# Antibody recognition of human PPT2

The target was human lysosomal thioesterase PPT2.

Target sequence: SYKPVIVVHGLFDSSYSFRHLLEYINETHPGTVVTVLDLFDGRESLRPLWEQVQGFREAVVPIMAKAPQGVHLICYSQGGLVCRALLSVMDDHNVDSFISLSSPQMGQYGDTDYLKWLFPTSMRSNLYRICYSPWGQEFSICNYWHDPHHDDLYLNASSFLALINGERDHPNATVWRKNFLRVGHLVLIGGPDDGVITPWQSSFFGFYDANETVLEMEEQLVYLRDSFGLKTLLARGAIVRCPMAGISHTAWHSNRTLYETCIEPWLS

Starting antibody Fv: VH: QVQLVQSGAEVKKPGSSVKVSCKASGGTFSNYAISWVRQAPGQGLEYLGYIIPIYGTTNYNEKFKGRVTITADKSTSTAYMELSSLRSEDTAVYYCARGSKYFDWTPYYMDVWGQGTMVTVSS VL: DVVMTQSPLSLPVTLGQPASISCRSSQSLVHSDGNTYLYWFQQRPGQSPRRLIYKVSNRDSGVPDRFSGSGSGTDFTLKISRVEAEDVGVYYCMQGTYWPPTFGQGTKLEIK

The predicted pose of the binder on its target:
């Protein structure tokens, strides 16, 4: 039998978005118990990410308890950040495959329709004024906003991303790293035609330097310092990179070729 | 420097399949995207799809989905494009082209092109 | 799919004179990262395409400086400051901002 699969959705999203993914899993892995967590839907996905992590933690505990052999996580977009924090804060998780589906793992520095809807006069160059304030940090979008031109403000103000990345000192950092390293595989999925995640390489732990040149995962300080375990995971052969062009942000969970190539092999 | 050398011209009957090869020499292959583009006689260029050999990832233009399959053999530095259920309108020169490497991982850069392979579909 | 429209489709030109080729897209080619993924290719008679310009205005290595690209949003231009005999061929614009990449119809440059 197959391990249960837990699905965590993204910003302004709900469980219905994953209907095609559920069909694909049922076809290739019949009998698999798949739970799409129906928490923080729609506008509730704007709540602070630590609040979402707490709520999702409470939802996954009974699922994991019923599956001592392990579970898999499929986490989409913003949901991938929720899932990474879950793996850090839970000393008792039993996650084998953590599948990060086009998630802004190193942050976001891009104009989107969602940002313009929420902050109508904003541009990526000025959003730091909102996001790096205590009021701004009450919105999930700002919890992973990462302006490469205001790195000192990011490091000081980020209540979520800078902490889970180990970019700011935290007394729990050693424990979080230990917990995260218990994952069996980290599967990174994304691509250049996403259109929302900016830089799209954020899904692979790449990000801009101060000149907006993308540095890959192995060039990032958080990797070099192994602050939350990326270097250890890569050396262990536990990181799978699966880039795919031609898929827009809302299509990652509804593309059969993407599923068969990047997801299916990790749902043992 | 790097060159893409394609297999020779082919004449095929309608309903059959063709498989065109594209071998990279004089440079690295596996971590570049390899794209396929065709050009019907006297016509413009049409994008078919790509493969990234090191990751095994592919995607196809919807117009050809279900008929085109792109594969790669990393050990021989060779990509393949197979088109099935051939029709007379599939008569074209088929090109492979190398996409970007490093950070960009995009098939659209197409900085190096193969010499082209003429596929003629006639009854 | 994004439609790329070139004009003119046929461009007879006198040696040494300038040439200009227009390319228009059916929607803005500005990506969320701020880049514009617009490319120009040259196809000489009997040869495979050769990339000339990437991201609107960046000339590839080995491309003569008489070739230049410009434009923004939906309107783009390739200019040849002084046409030479080896410039004969078909020129294509292509967008790479949206899947799938799409090409203009081509502009055939000929010497009068």
């Amino acid at each position: 039998s197959y391990k249960p699969v837990i699905v965590v959705h993204g910003l302004f999203d709900s469980s219905y978005s994953f209907r095609h993914l559920l069909e694909y899993i049922n076809e290739t892995h019949p009998g698999t118990v798949v739970t799409v967590l129906d928490l923080f839907d729609g506008r509730e996905s704007l709540r602070p990410l630590w609040e979402q992590v707490q709520g999702f933690r409470e939802a996954v505990v009974p699922i994991m308890a019923k599956a001592p052999q392990g579970v898999h996580l499929i986490c989409y977009s913003q949901g991938g950040l929720v899932c990474r924090a879950l793996l850090s804060v839970m000393d008792d998780h039993n996650v084998d495959s953590f599948i990060s589906l086009s998630s802004p793992q190193m942050g976001q520095y891009g104009d989107t329709d969602y940002l313009k809807w929420l902050f109508p006069t904003s541009m990526r160059s000025n959003l730091y004024r909102i996001c790096y304030s205590p009021w701004g940090q009450e919105f999930s979008i700002c919890n992973y906003w990462h302006d490469p031109h205001h790195d000192d403000l990011y490091l000081n103000a980020s209540s979520f991303l800078a902490l889970i990345n180990g970019e700011r000192d935290h007394p729990n950092a050693t424990v979080w790293r230990k917990n995260f390293l218990r994952v069996g595989h980290l599967v990174l999925i994304g691509g250049p035609d996403d259109g929302v995640i900016t830089p799209w390489q954020s899904s692979f732990f790449g990000f801009y330097d101060a000149n907006e040149t993308v540095l890959e995962m192995e060039e990032q300080l958080v990797y070099l310092r192994d602050s939350f375990g990326l270097k250890t995971l890569l050396a262990r052969g536990a990181i799978v990179r699966c880039p795919m062009a031609g898929i827009s942000h809302t299509a990652w969970h509804s593309n059969r070729t993407l599923y068969e190539t990047c997801i299916e092999p990790w749902l043992s | 420097q790097v060159q893409l050398v394609q297999s020779g011209a082919e004449v095929k009957k309608p309903g059959s399949s063709v498989k065109v090869s594209c071998k990279a020499s004089g440079g690295t292959f596996s971590n570049y995207a390899i794209s396929w583009v065709r050009q019907a006689p006297g016509q413009g260029l049409e994008y078919l799809g790509y493969i990234i050999p090191i990751y095994g990832t592919t995607n196809y233009n919807e117009k050809f989905k279900g008929r085109v399959t792109i594969t790669a053999d990393k050990s021989t530095s060779t990509a393949y494009m197979e088109l099935s259920s051939l029709r007379s309108e599939d008569t074209a020169v088929y090109y492979c082209a190398r996409g970007s490497k490093y950070f960009d991982w995009t098939p659209y850069y197409m900085d190096v092109w193969g010499q082209g392979t003429m596929v003629t579909v006639s009854s | 799919d994004v439609v790329m429209t070139q004009s003119p489709l046929s461009l007879p030109v006198t040696l040494g004179q300038p040439a200009s080729i227009s390319c228009r897209s059916s929607q803005s080619l500005v990506h969320s990262d701020g880049n514009t993924y617009l490319y120009w290719f040259q196809q000489r008679p009997g040869q495979s395409p050769r990339r000339l310009i990437y991201k609107v205005s960046n000339r590839d290595s080995g491309v003569p400086d008489r070739f230049s690209g410009s434009g923004s949003g939906t309107d783009f231009t390739l200019k040849i400051s002084r046409v030479e005999a080896e410039d004969v061929g078909v020129y294509y614009c292509m967008q790479g901002t949206y899947w799938p990449p799409t090409f203009g119809q081509g502009t055939k440059l000929e010497i009068k």

All structures and changes in binding described here were predicted by computer, and none was measured experimentally.

## The heavy-chain loops and the surface around target P243

The first design combined heavy Y50W, D104M, T106W and P107F with light W99G (each chain numbered sequentially). It ranked far worse than the starting antibody, which remained the current lead. Originally, heavy Y50, heavy P107 and light W99 all lay against target A245, while heavy T106 met target P192. The mutant could not be placed reliably, so the damage could not be traced to any one mutation.

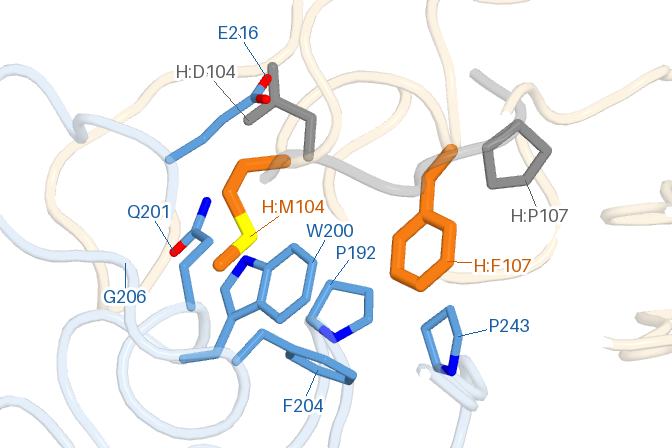
Heavy D104M and P107F near target P192, W200 and Q201, with the old binder overlaid on the new pose, old side chains in gray, new ones in orange and target residues in blue. The close-ups each come from a single predicted structure, whose polar contacts are dashed; the discussion ignores those that don't recur across predictions.

Heavy N31K with T58A probably diminished predicted binding and was dropped. The lysine formed a salt bridge with target E219, but the antibody shifted: heavy Y50 left target A245 for P192 and D193, and heavy Y55 lost target R241. The new charge pair may not have repaid that rearrangement.

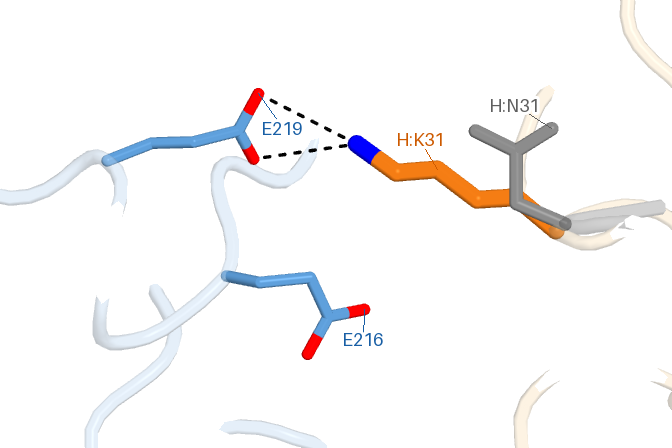
Heavy N31K in overlay, with target E216 and E219.

Heavy N31S, I54E, T58A, Y102W and W105S together ranked far better and became the current lead. Heavy Y102 had only grazed target E219, whereas W102 settled against target F204, R241 and P243. Heavy W105 had covered much of that patch, and serine largely vacated it. The other three new residues made no lasting contact. Tryptophan plausibly reached this mostly nonpolar surface better from position 102, although no mutation was tested alone.

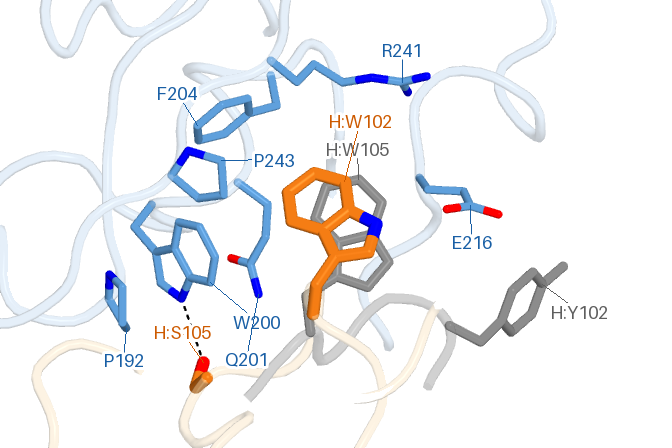
Heavy W105S and Y102W in overlay, with target W200, F204, R241 and P243.

Adding heavy Y55W, N59V and D104T with light Y98L gave far lower predicted affinity, and the current lead stood. No dependable pose emerged. Heavy Y55 had rested on target R241 and P243, and heavy N59 had hydrogen-bonded to the backbone of target A245. A valine side chain cannot make that bond, one possible cost among several.

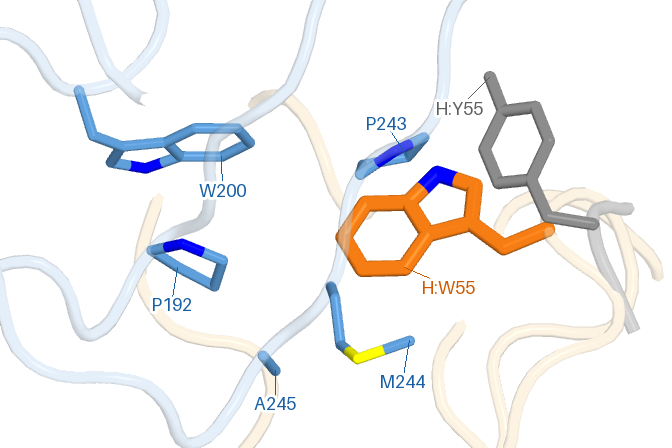
Heavy Y55W in overlay, with target P243, M244 and A245.

## Light CDR1 and heavy position 50

Heavy S31N and A33Y with light H31R and D33S were predicted to boost binding greatly, and all were carried forward. Light R31 kept the histidine's hydrogen bond to the backbone of target P192 and added a salt bridge to D193. Light S33 bonded through its backbone to target R124, which the aspartate had only brushed. Heavy Y33 reached target A245 as light W99 left it, while heavy N31 stayed clear of the target. Both charge pairing and packing may have contributed.

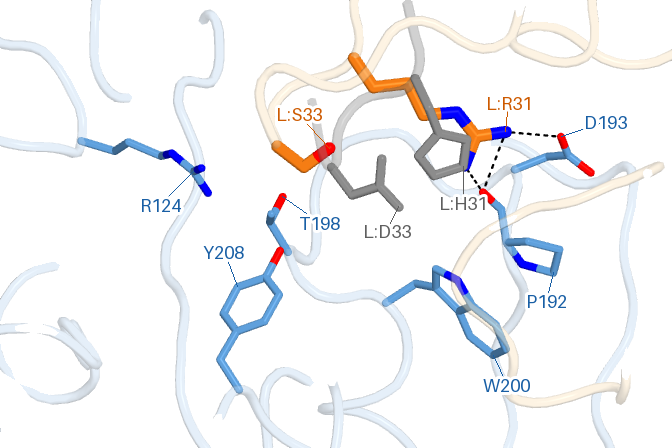
Light H31R and D33S with target R124, P192 and D193.

Heavy S35N with light S32Y left predicted affinity about the same and was not kept. Light S32 had hydrogen-bonded to target T198 and, backbone to backbone, to D111. Tyrosine instead lay against target D111, T112 and K116 and bonded to the T112 backbone, while light S33 lost its bond to target R124. Heavy position 35 had no stable contact in either form.

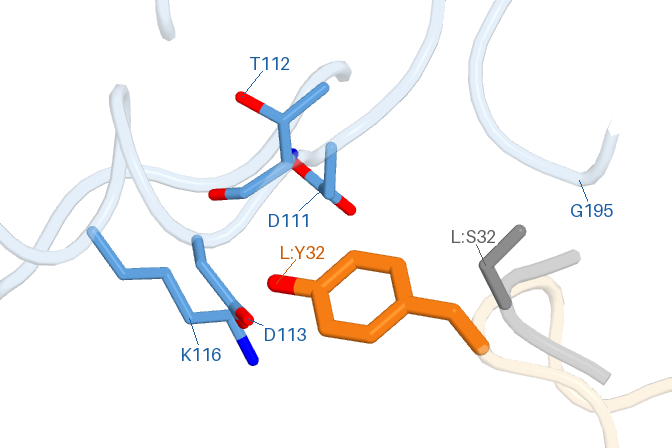
Light S32Y in overlay, with target D111, T112 and K116.

Pairing heavy Y50I with light S32Y ranked better, making this design the current lead. Isoleucine preserved the packing on target A245 but gave up tyrosine's bond to its backbone. Hydrogen bonds appeared from heavy N59 to the target G246 backbone and from heavy S105 to target W200, perhaps because the smaller residue let the loops settle. Light Y32 traded serine's hydrogen bonds for packing on target D111 and T112, and light R31 lost its salt bridge.

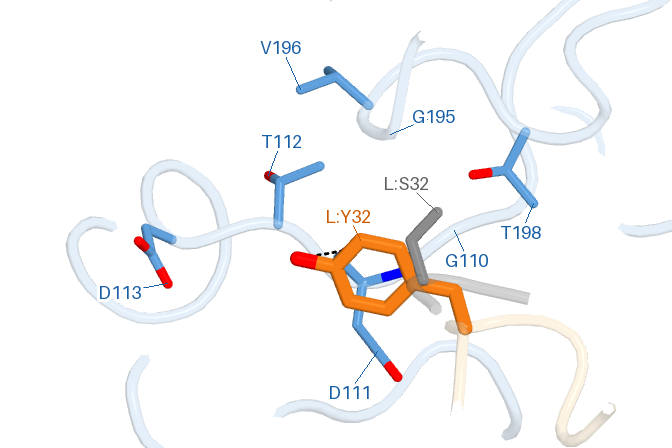
Light S32Y with target D111, T112 and T198.

## The rim of the interface and the loop around target D193

Heavy N31T and A58I with light S33T ranked about level with the current lead, which was retained. Heavy position 31 remained out of contact, heavy I58 skimmed target M244 and T257 as alanine had, and light T33 just reached target T198. These side chains seemed too peripheral to matter much.

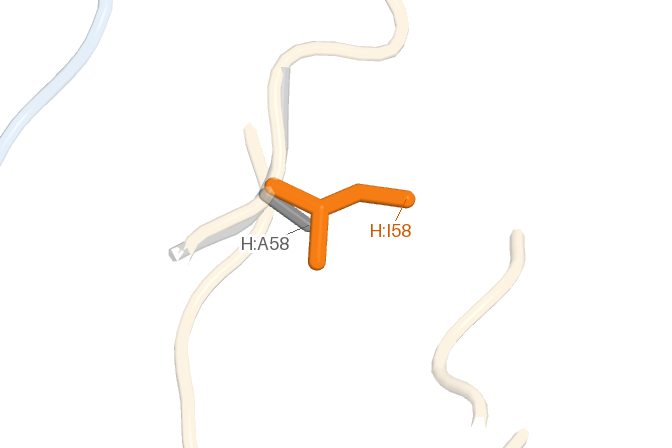
Heavy A58I, with no target residue near enough to show.

Heavy I52D and P107V with light R31H were predicted to destabilize the complex severely and were discarded. Heavy I52 and P107 had rested on target P243 and P192, respectively, while light R31 only skirted target P192 through G195. The mutant's placement was too uncertain to interpret. Putting a carboxylate against a nonpolar proline ring was a plausible cost, especially as earlier leads had tolerated light H31.

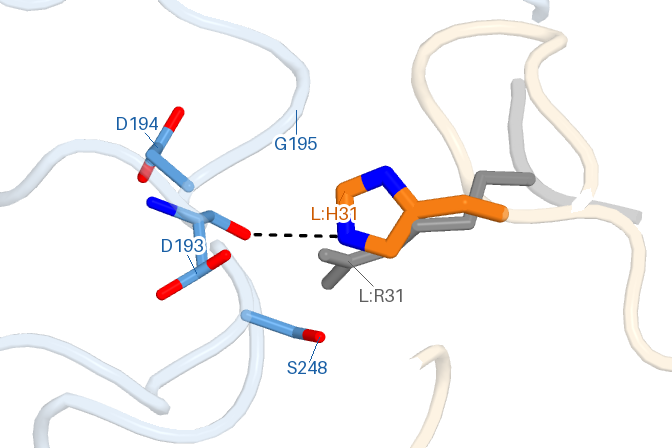
Light R31H in overlay, with target D193, D194 and G195.

A design carrying heavy I50Y with light S33D and Y98R ranked slightly worse and was set aside. Tyrosine regained its bond to the target A245 backbone, but the bonds from heavy N59 to target G246 and heavy S105 to target W200 disappeared. Light D33 found no steady partner, and light R98 scarcely reached target D193. Recovery of the light R31 salt bridge apparently did not compensate.

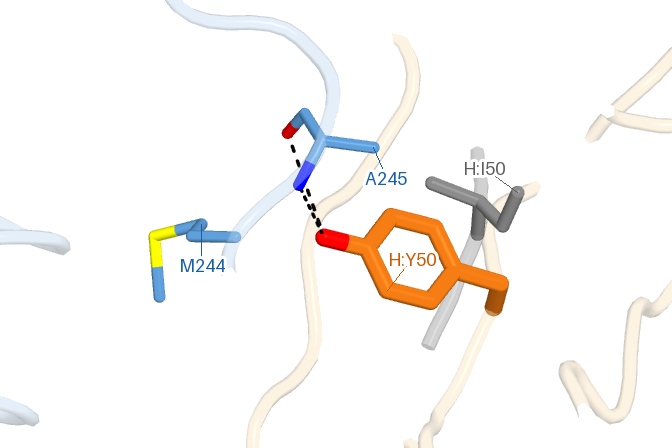
Heavy I50Y with target M244 and A245.

Predicted affinity was essentially unchanged by heavy G27Y and G56S with light K55Q, and none was adopted. Heavy position 27 and light position 55 stayed off the target, and heavy S56 was as marginal to target T261 as glycine had been. Contacts gained elsewhere, including the light R31 salt bridge, brought no evident benefit.

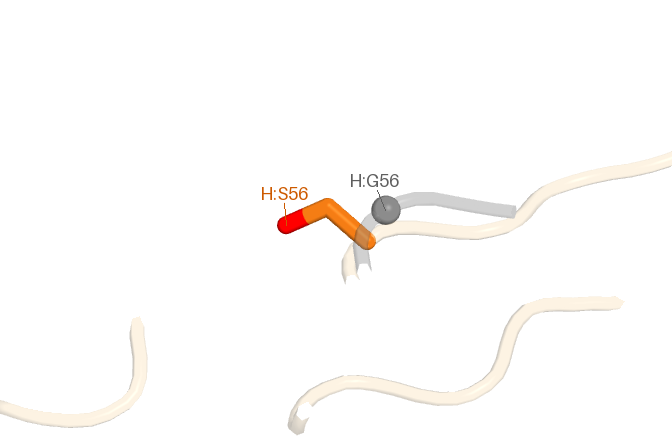
Heavy G56S, with no target residue within drawing range.

## Light CDR1 beside target D111 and R124

The single reversion light Y32S was predicted to stabilize the complex and became the current lead. In place of tyrosine's packing on target D111 and T112, serine nestled against G110 and T198 and restored the hydrogen bonds to T198 and the D111 backbone. Neighboring light R31 again paired with target D193. A small polar residue thus appeared to fit better, although tyrosine had shown no net cost alongside heavy S35N. This design also differed only by heavy Y50I from the lead that preceded light Y32, which supported a benefit from the isoleucine itself.

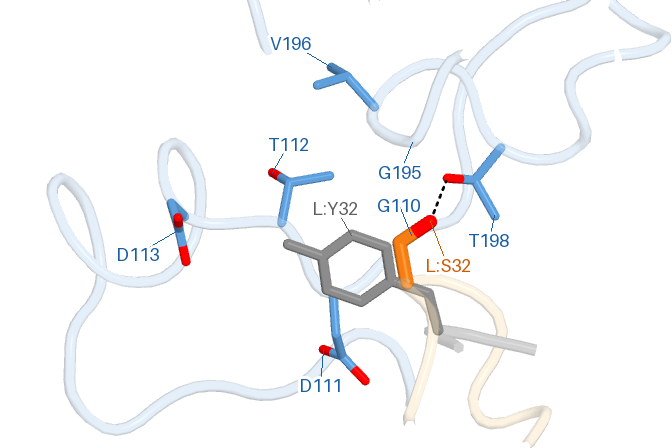
Light Y32S with target G110, D111 and T198.

With heavy I50Y and Y109G plus light S33D, predicted affinity was lower, so the current lead stayed. Light D33 kept the backbone bond to target R124, and heavy position 109 had no steady target contact before or after. Once more, heavy Y50 bonded to target A245 while heavy N59 lost target G246, and here M244 too. The recurrence suggested that tyrosine hindered the asparagine, though glycine might also have loosened heavy CDR3.

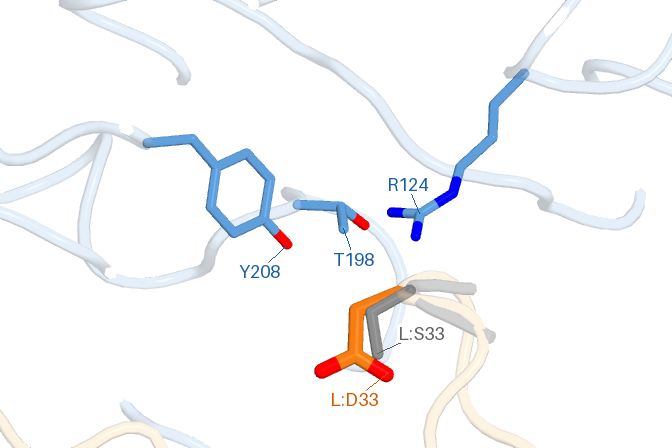
Light S33D with target R124, T198 and Y208.

## Heavy CDR3 beside target Q201

Heavy F103T and S105H made no appreciable difference to the ranking and were not retained. Threonine kept the backbone bond to target Q201 and exchanged phenylalanine's packing on Q201, V214 and L215 for a hydrogen bond to E216. Histidine lost serine's bond to target Q201, but touched V214 and bonded to W200 through its own backbone. Gains and losses may have canceled.

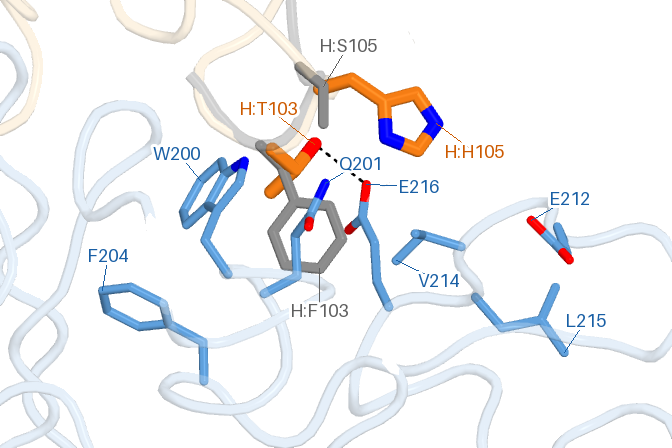
Heavy F103T and S105H with target W200, Q201, V214 and E216.

## The interface as a whole

The best design was the one produced by light Y32S, which ranked far better than the starting antibody. It carried heavy A33Y, Y50I, I54E, T58A, Y102W and W105S, with light H31R and D33S.

Final sequence: VH: QVQLVQSGAEVKKPGSSVKVSCKASGGTFSNYYISWVRQAPGQGLEYLGIIIPEYGTANYNEKFKGRVTITADKSTSTAYMELSSLRSEDTAVYYCARGSKWFDSTPYYMDVWGQGTMVTVSS VL: DVVMTQSPLSLPVTLGQPASISCRSSQSLVRSSGNTYLYWFQQRPGQSPRRLIYKVSNRDSGVPDRFSGSGSGTDFTLKISRVEAEDVGVYYCMQGTYWPPTFGQGTKLEIK

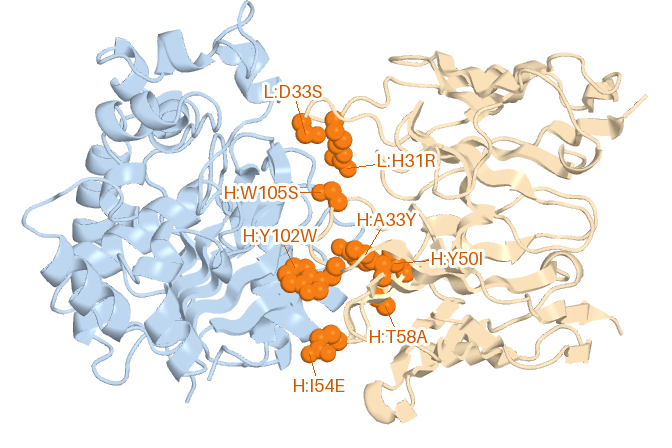
The whole final complex, with PPT2 in pale blue, the antibody in pale orange and side chains that differ from the start as orange spheres.

The predictions favored nonpolar and aromatic cover around target P243, supplied by heavy I52, Y55 and W102, with the tryptophan extending over target W200 and F204. At heavy position 50, isoleucine was preferred to tyrosine against target A245, while polar heavy T57 and N59 bonded to the nearby target backbone. Target D193 was met by heavy Y108 and positively charged light R31, and the site beside target D111 and T198 favored a small hydroxyl residue, light S32. Heavy positions 103 and 105 tolerated a joint exchange of packing and hydrogen bonds.

The predictions argued against tyrosine at heavy 50 or light 32. Less certainly, because the mutations came in groups, they disfavored charge at heavy 52, loss of the amide at heavy 59, and several large aromatics added at once around target P192 and A245. An extra hydrogen bond or salt bridge was no assurance of higher predicted affinity when neighboring contacts were lost with it.